# Reading the interface between a minibinder and RsfS

The target is ribosomal silencing factor RsfS from Elusimicrobiota: MTKIDFFTLAIKAAEIADDKKAVDTIILDIRGVTAIANYFVITTAFSTPQINAISLGIEKIFKEQDIKPLRKDGVSSSSWRVIDYGGIVIHVMSPGIRESYKLEKLWENAKIIEPKILKVKSKKTDCRH

The starting design is an 85-residue minibinder: QLSRRQKRRAKRLLRNMLKLLKRYKRRKRAAAAAGGSDEEEEDVEFGVAILRFYFRRLKKFLRENFPDDEEIRRIIREFDEAMAQ

Modelled complex:
Amino acid sequence: MTKIDFFTLAIKAAEIADDKKAVDTIILDIRGVTAIANYFVITTAFSTPQINAISLGIEKIFKEQDIKPLRKDGVSSSSWRVIDYGGIVIHVMSPGIRESYKLEKLWENAKIIEPKILKVKSKKTDCRH
Amino acid sequence: QLSRRQKRRAKRLLRNMLKLLKRYKRRKRAAAAAGGSDEEEEDVEFGVAILRFYFRRLKKFLRENFPDDEEIRRIIREFDEAMAQ
């Protein structure tokens, strides 16, 4: 496999976040804006344990597909977690951080994809092959 | 190789990132001066690190695709200077 389908990975990350009870999950399609990444996944969690659970869940599923994060900074936050996979970057943020730092506004011209619309489609795969 | 539209969007993004960086840096100084909580200082440091991370990617992209654009070089220099403060 010489190309990774980052849109499919973004949807998977959003599903994992929803399974862990995150709220206000969005996917930003930034392909038309810049080559920084293809998609951002931004979601909101209300506690450090929830942020940890979401982050670990995404990392576990992606690792099972041999997809590893590209970089890790030494700086950390209990209220804001970032997982960078290159073509997709995932932000798990407390409500206060998400509102105060307004990172979403950098991408004001990006297409916003709300995963709830796509969850109706994903329910057809519950056959478990 | 890339369209003028892509160049214009990348320049706007770079300018907006510079504005956010300056805002985060002011917030960092204000938190330090006011004796803010360790959590607040950690959050603003993380925010600055995130912007530095995105800037590195954008800088690489712009230098590879628009090496001779004087305005891009100037904004990149401003960002580097703001990061060093």
């Amino acid at each position: 496999m010489t190309k990774i389908d980052f849109f499919t990975l973004a949807i998977k990350a959003a599903e994992i976040a929803d399974d862990k009870k995150a709220v206000d999950t969005i996917i930003l399609d930034i392909r038309g804006v810049t080559a920084i990444a293809n998609y951002f996944v931004i979601t909101t969690a209300f506690s450090t344990p929830q942020i940890n659970a979401i982050s670990l869940g995404i990392e576990k599923i992606f690792k099972e597909q041999d997809i590893k994060p590209l970089r890790k900074d030494g700086v950390s936050s209990s209220s804001w977690r970032v997982i960078d996979y290159g073509g997709i970057v995932i932000h798990v943020m407390s409500p206060g951080i998400r509102e105060s730092y307004k990172l979403e506004k950098l991408w004001e011209n990006a297409k916003i994809i709300e995963p709830k619309i796509l969850k109706v489609k994903s329910k057809k795969t519950d056959c478990r092959h | 190789q890339l369209s003028r539209r892509q160049k214009r969007r990348a320049k706007r993004l770079l300018r907006n990132m510079l504005k956010l960086l300056k805002r985060y840096k002011r917030r960092k100084r204000a938190a330090a001066a006011a004796g803010g909580s360790d959590e607040e200082e950690e959050d603003v440091e993380f925010g600055v690190a995130i912007l530095r991370f995105y800037f590195r990617r954008l800088k690489k992209f712009l230098r590879e695709n628009f090496p001779d654009d004087e305005e891009i070089r100037r904004i990149i220099r401003e960002f580097d200077e703001a990061m060093a403060q």

Two binder helices cover the site. Helix 1 runs past target Thr34, Tyr101, Leu106 and Trp107. Helix 2 crosses the target's Val75–Ser77 loop, its Ile36 loop, and the strands carrying Phe40, Trp80, Val82, Asp84 and His91. All structures and binding effects here are computed, and none is measured.

Each round makes substitutions in the parent sequence, meaning the best binder so far.

## The middle of the site

In which direction does Tyr54→Ile push predicted binding? Downward, so the parent sequence stays. On helix 2, binder Tyr54 rests against target Phe40, His91, Leu103 and Trp107 and hydrogen-bonds to His91. Isoleucine only grazes target Ile36 and Trp107. In this background, its shorter reach and lack of a hydroxyl probably account for the loss.

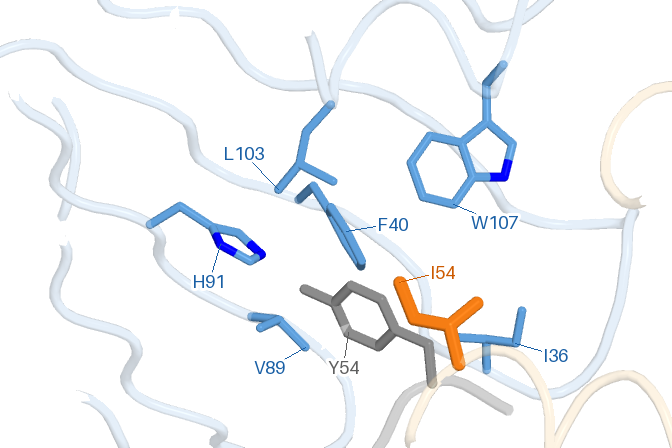
Tyr54→Ile near target Phe40, His91 and Trp107, with the old side chain gray, the new one orange and target residues blue. Throughout, dashed lines are the polar contacts of just the one model drawn; only those that persist from model to model count as bonds in the text.

Does Arg9→Lys + Ala49→Ser + Ile50→Leu gain or lose affinity? Neither; predicted affinity is about the same, and the set is not kept. On helix 1, Lys9 gives up arginine's hydrogen bond to the target's Gly32 backbone. On helix 2, Ser49 loses target Val75, while Leu50 keeps target Val82 and adds Trp80. Small gains and losses may cancel.

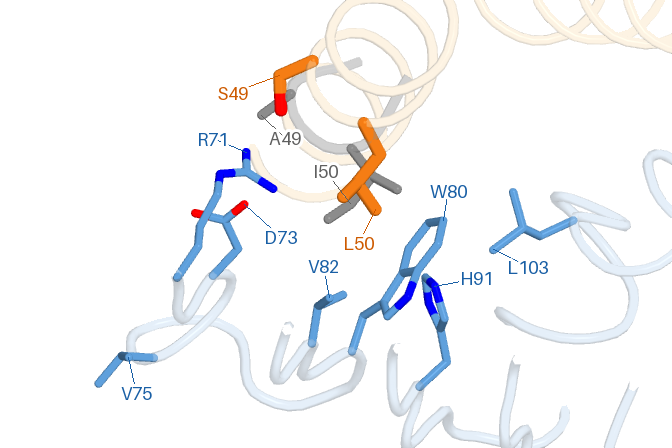
Ile50→Leu + Ala49→Ser beside target Val75, Trp80 and Val82.

Is Leu13→Ser + Met17→Lys + Arg27→Asn predicted to strengthen or weaken binding? To weaken it greatly, and the set is dropped. In the parent's helix 1, Leu13 touches target Thr34, Leu106 and Trp107, Met17 touches target Leu106, and Arg27 lies against target Tyr101. The variant cannot be placed reliably, so its contacts are unknown. Polar replacements plausibly suit this largely hydrophobic surface poorly.

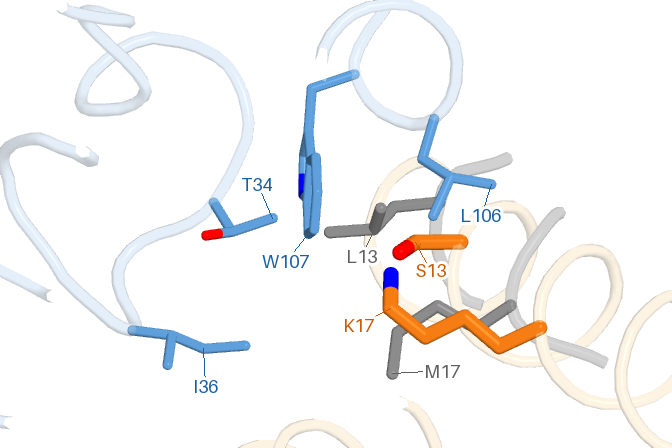
Leu13→Ser + Met17→Lys with target Thr34, Leu106 and Trp107.

## The target's strands and neighbouring loops

Would Met17→Ile + Phe46→His + Arg57→Gln make binding worse or better? Neither, by prediction, so the parent sequence stands. Binder Ile17 only brushes target Leu106. On helix 2, His46 loses target Val75, Ser76 and Val82 but meets Asp73 and hydrogen-bonds to the Trp80 backbone. Binder Gln57 forfeits a salt bridge to target Asp84 and a hydrogen bond to the Ile36 backbone. A new salt bridge between binder Arg12 and target Glu108 may partly compensate.

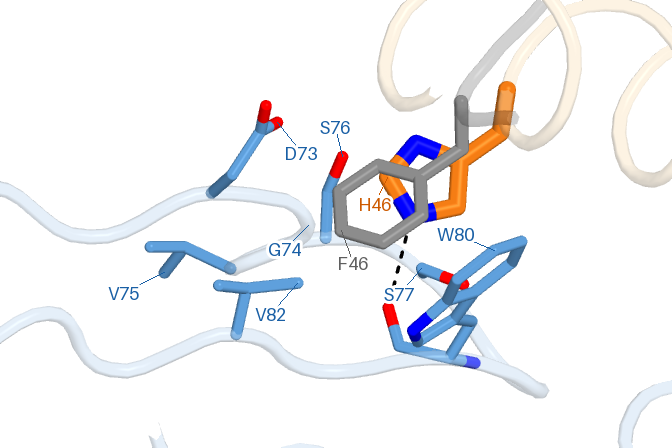
Phe46→His among target Asp73, Val75, Ser77 and Trp80.

Does Ala49→Arg + Phe53→Trp + Leu58→Phe leave binding better or worse than the parent sequence? Modelled binding looks about equal, and nothing is carried forward. Along helix 2, Arg49 trades target Val75 for a salt bridge with Asp73, Trp53 adds target Val82, and Phe58 shifts from target Ile36 to Thr34. Losses elsewhere, including the hydrogen bond from binder Asp43 to target Ser77, may offset the additions.

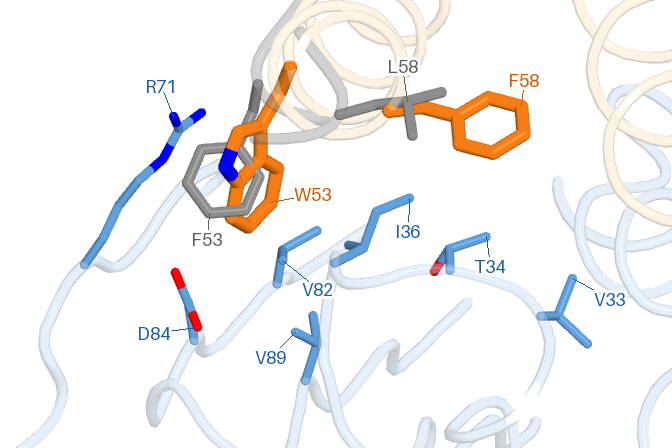
Phe53→Trp + Leu58→Phe near target Thr34, Ile36, Arg71, Val82 and Asp84.

In which direction does Phe53→Glu push predicted binding? Upward, and this variant becomes the parent sequence. Binder Phe53 lies against target Arg71 and Asp84, whereas glutamate puts a negative charge near that same aspartate, so the local contacts do not explain the gain. The benefit may be indirect: binder Arg12 pairs with target Glu108, binder Leu20 reaches target Leu103, and binder Ile50 meets target His91. Binder Arg56 also no longer sits near the like charge of target Arg71.

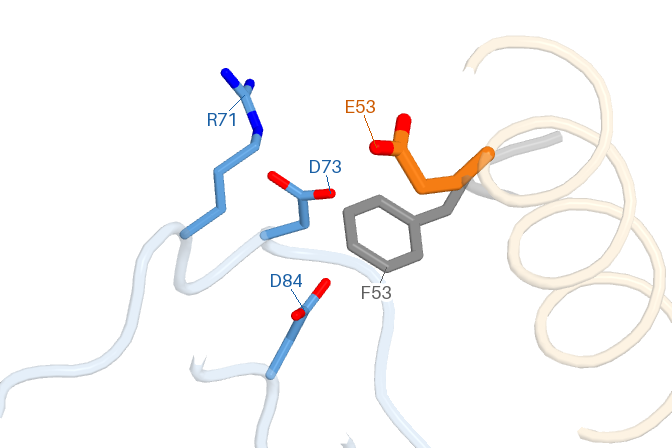
Phe53→Glu beside target Arg71, Asp73 and Asp84.

## Around target His91

Does Arg9→Leu + Ile50→Val + Tyr54→Arg gain or lose affinity? It loses a great deal of predicted affinity and is discarded. In the parent, Arg9 skims target Val33, Ile50 touches target Trp80, Val82 and His91, and Tyr54 sits among target Ile36, Phe40 and His91. No dependable bound arrangement emerges for the variant. Placing arginine's charge among those mostly nonpolar neighbours could be costly, though the three effects cannot be separated.

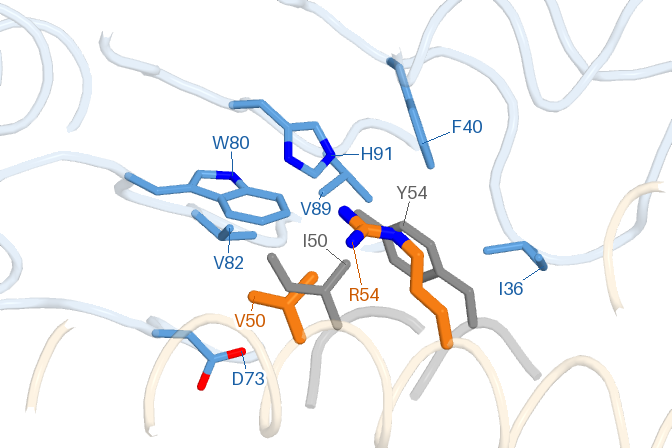
Tyr54→Arg + Ile50→Val with target Phe40, Trp80, Val82 and His91.

Is Tyr54→Ile predicted to strengthen or weaken binding now that the binder carries Glu53? To weaken it sharply, so tyrosine stays. Isoleucine loses target Phe40 and the His91 hydrogen bond, making only glancing contact with target Ile36, Leu103, Leu106 and Trp107. Binder Glu53 gains a salt bridge to target Arg71, but binder Leu20, Arg27 and Asp43 each lose a contact, suggesting that the disturbance spreads in this parent.

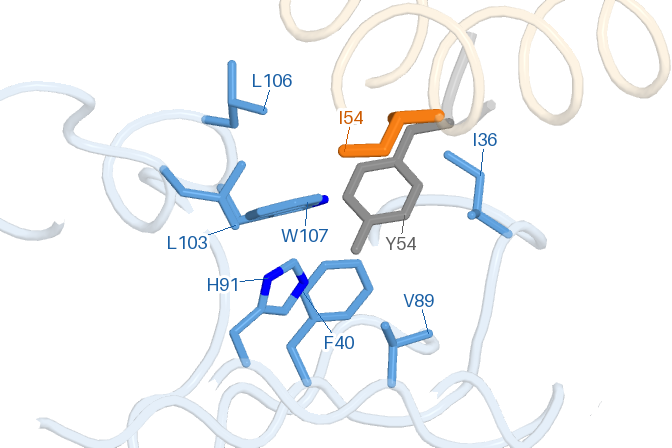
Tyr54→Ile among target Ile36, Phe40, His91 and Leu106.

Would Arg9→Leu + Arg27→Thr + Tyr54→His make binding worse or better? Much worse in the prediction, and the set is rejected. Binder Leu9 gains packing against target Val33 and Asn109, but binder Thr27 loses target Ser100 and Tyr101. At position 54, the smaller histidine ring keeps target Phe40 while losing Ile36 and His91. Either shortened side chain, or both, could be responsible.

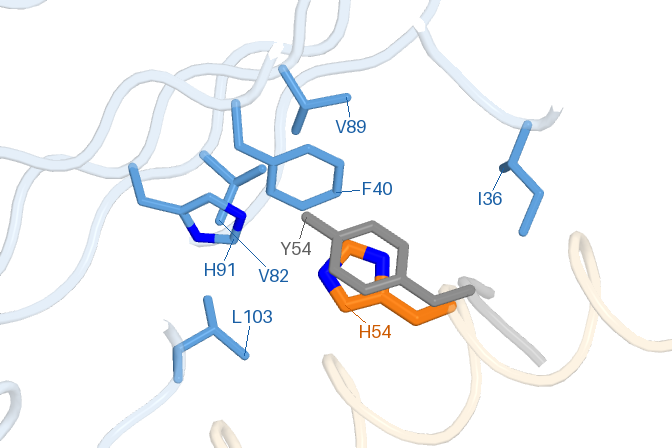
Tyr54→His near target Ile36, Phe40 and His91.

## Helix 1 and the loops beside it

Does Leu13→Glu + Ile50→Ala + Leu51→Ile leave binding better or worse? Computed binding is far worse, so the parent sequence holds. Binder Glu13 hydrogen-bonds to target Thr34 and Trp107 but loses Leu106. Binder Ala50 gives up packing against target Trp80, Val82 and His91, and position 51 loses its already faint contacts. The new hydrogen bonds apparently cannot repay the lost hydrophobic contact and the cost of drawing a charge out of water.

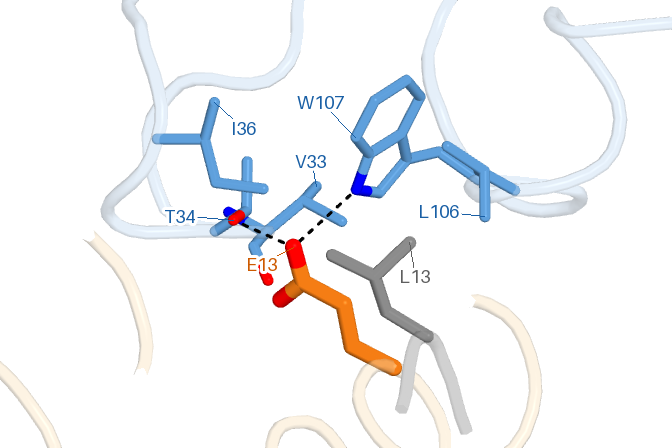
Leu13→Glu beside target Thr34, Leu106 and Trp107.

In which direction does Arg12→Asp + Met17→Asp + Glu45→Lys push predicted binding? Steeply downward, and none is retained. The variant's placement is too uncertain to read contacts from. In the parent, Arg12 pairs with target Glu108, Met17 covers target Leu106, and Glu45 just reaches target Val75. Aspartate might be repelled at the first site and poorly matched to the greasy second one.

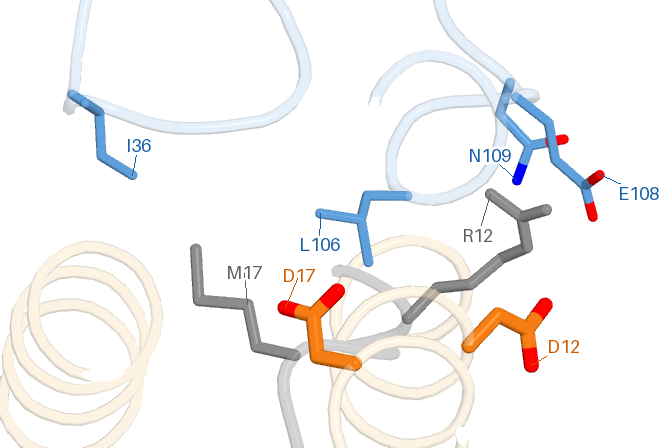
Met17→Asp + Arg12→Asp with target Leu106 and Glu108.

Does Arg9→Gln gain or lose affinity? Neither; predicted affinity is roughly conserved, and arginine remains. Glutamine settles more firmly against target Val33, while binder Leu13 loses target Thr34. The positive charge at position 9 seems to contribute little.

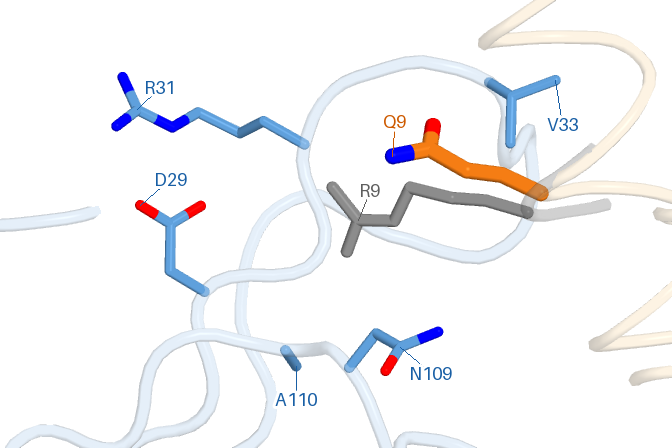
Arg9→Gln near target Val33 and Asn109.

## Around target Trp80

Is Phe46→His alone predicted to strengthen or weaken binding? To weaken it, so phenylalanine is kept. Binder Phe46 spans target Val75, Ser76, Ser77, Trp80 and Val82. Histidine retains only Trp80 of these, bonding to its backbone, and moves against target Asp73 and Gly74. A nonpolar ring seems to fit better, and the accompanying substitutions may have masked this cost earlier.

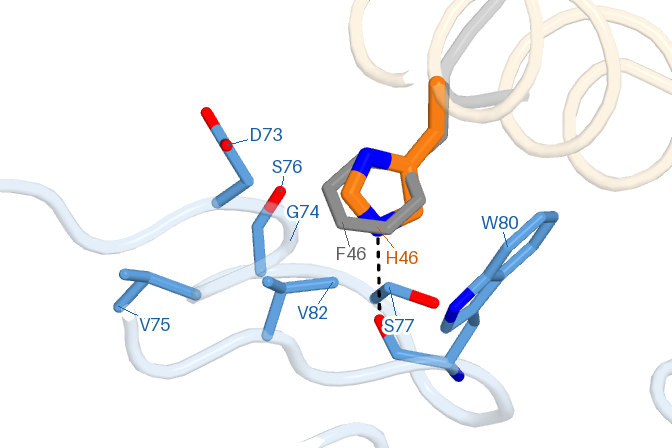
Phe46→His among target Asp73, Gly74, Val75, Trp80 and Val82.

Would Leu20→Phe + Asp43→Ile + Gly47→Ala make binding worse or better? Better, by prediction, and all three enter the parent sequence. On helix 1, Phe20 keeps target Leu106 and exchanges Leu103 for Lys105. On helix 2, Ile43 surrenders a hydrogen bond to target Ser77 but adds Val75 to its contacts with Ile97 and Tyr101. Binder Ala47 sets a methyl group against target Trp80 and Tyr101, where glycine scarcely reached Trp80. Added hydrophobic packing and alanine's preference for helices are plausible reasons, but the credit belongs to the set.

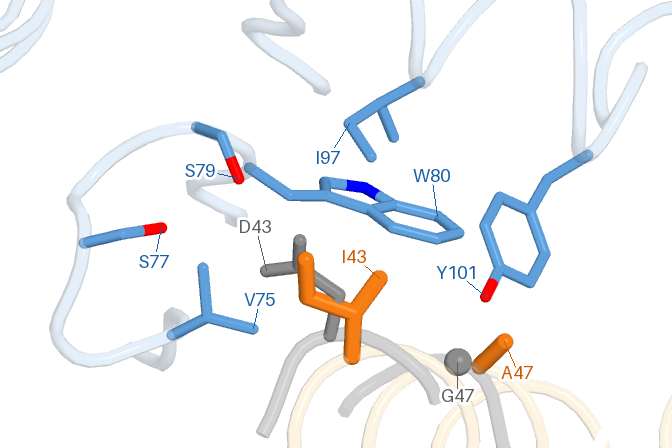
Asp43→Ile + Gly47→Ala beside target Val75, Trp80, Ile97 and Tyr101.

## Across both binder helices

Does Ala10→Thr leave binding better or worse than the parent sequence? Predicted binding looks about equal, so alanine stays. On helix 1, threonine turns a light touch on target Val33 into a hydrogen bond with its backbone. That bond may simply replace one with water.

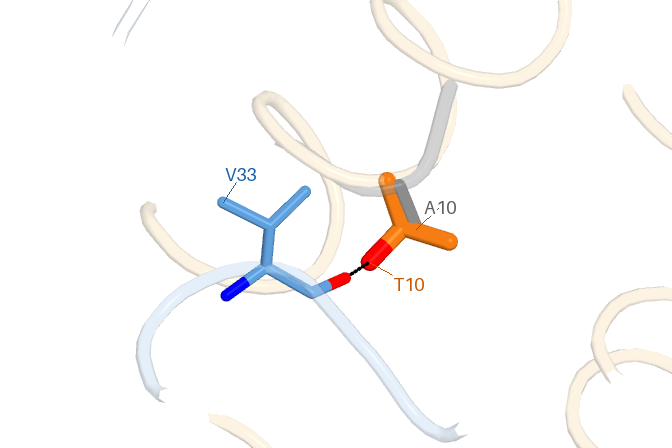
Ala10→Thr next to target Val33.

In which direction does Tyr24→Asp push predicted binding? Far downward, and it is not adopted. On helix 1, Tyr24 lies against target Tyr101 and hydrogen-bonds to its backbone. Aspartate still touches and hydrogen-bonds to that residue, though no longer through the backbone, while binder Glu39 loses target Ser77. These changes hardly explain so large a drop; replacing a broad ring with a small charged group may matter.

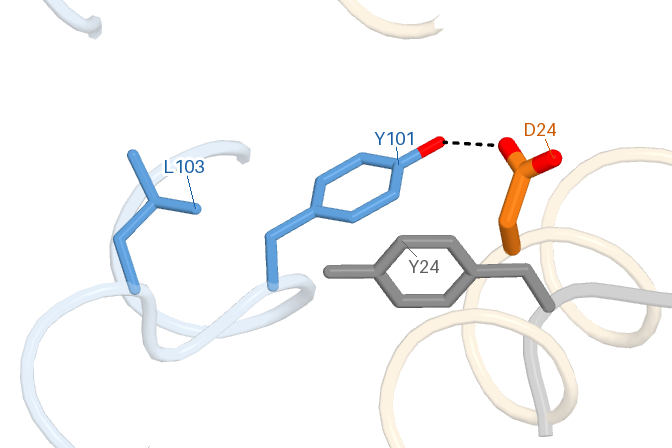
Tyr24→Asp near target Tyr101 and Leu103.

Does Tyr54→Ile gain or lose affinity in the present parent sequence? Neither; predicted affinity is about the same, and tyrosine is retained. Isoleucine keeps target Trp107 but loses Ile36, Phe40 and the His91 hydrogen bond. The contacts do not show why this is now tolerated. Perhaps the packing from binder Phe20, Ile43 and Ala47 lessens the dependence on position 54.

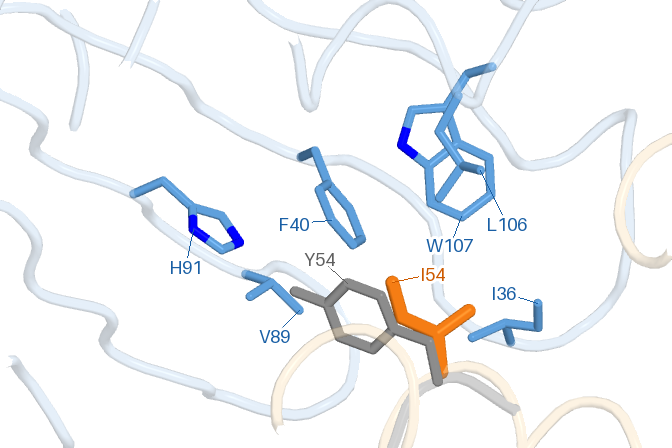
Tyr54→Ile with target Ile36, Phe40, His91 and Trp107.

## The whole interface

The best design carries Leu20→Phe + Asp43→Ile + Gly47→Ala + Phe53→Glu. It is predicted to bind far better than the start, and its interface is modelled with confidence.

Its sequence is: QLSRRQKRRAKRLLRNMLKFLKRYKRRKRAAAAAGGSDEEEEIVEFAVAILREYFRRLKKFLRENFPDDEEIRRIIREFDEAMAQ

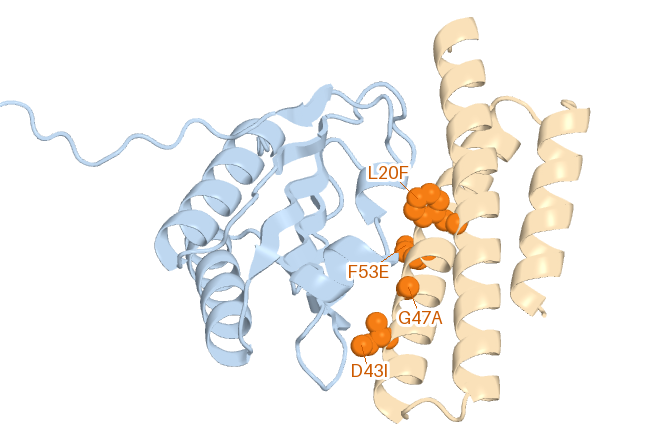
The final complex, with the target pale blue, the binder pale orange and side chains that differ from the start as orange spheres.

On binder helix 1, the predictions favor hydrophobic side chains at 13, 17 and 20 around target Leu106, although that evidence comes from combined substitutions. They strongly favor tyrosine over aspartate at 24, against target Tyr101.

On helix 2, they favor a nonpolar face of Ile43, Phe46, Ala47 and isoleucine or leucine at 50, covering target Val75, Trp80 and Tyr101. Glutamate is preferred to phenylalanine at 53, for unclear reasons. Binder Tyr54, bonded to target His91, is the most dependable choice at its position, with isoleucine matching it only in the best design.

The predictions argue against charged or small polar residues at binder positions 13 and 17, histidine alone at 46, and combinations that shrink 50 or put arginine or histidine at 54. Positions 9, 10 and 49 appear more forgiving. An extra hydrogen bond or salt bridge is no assurance of better predicted binding, especially when hydrophobic packing is lost along the way.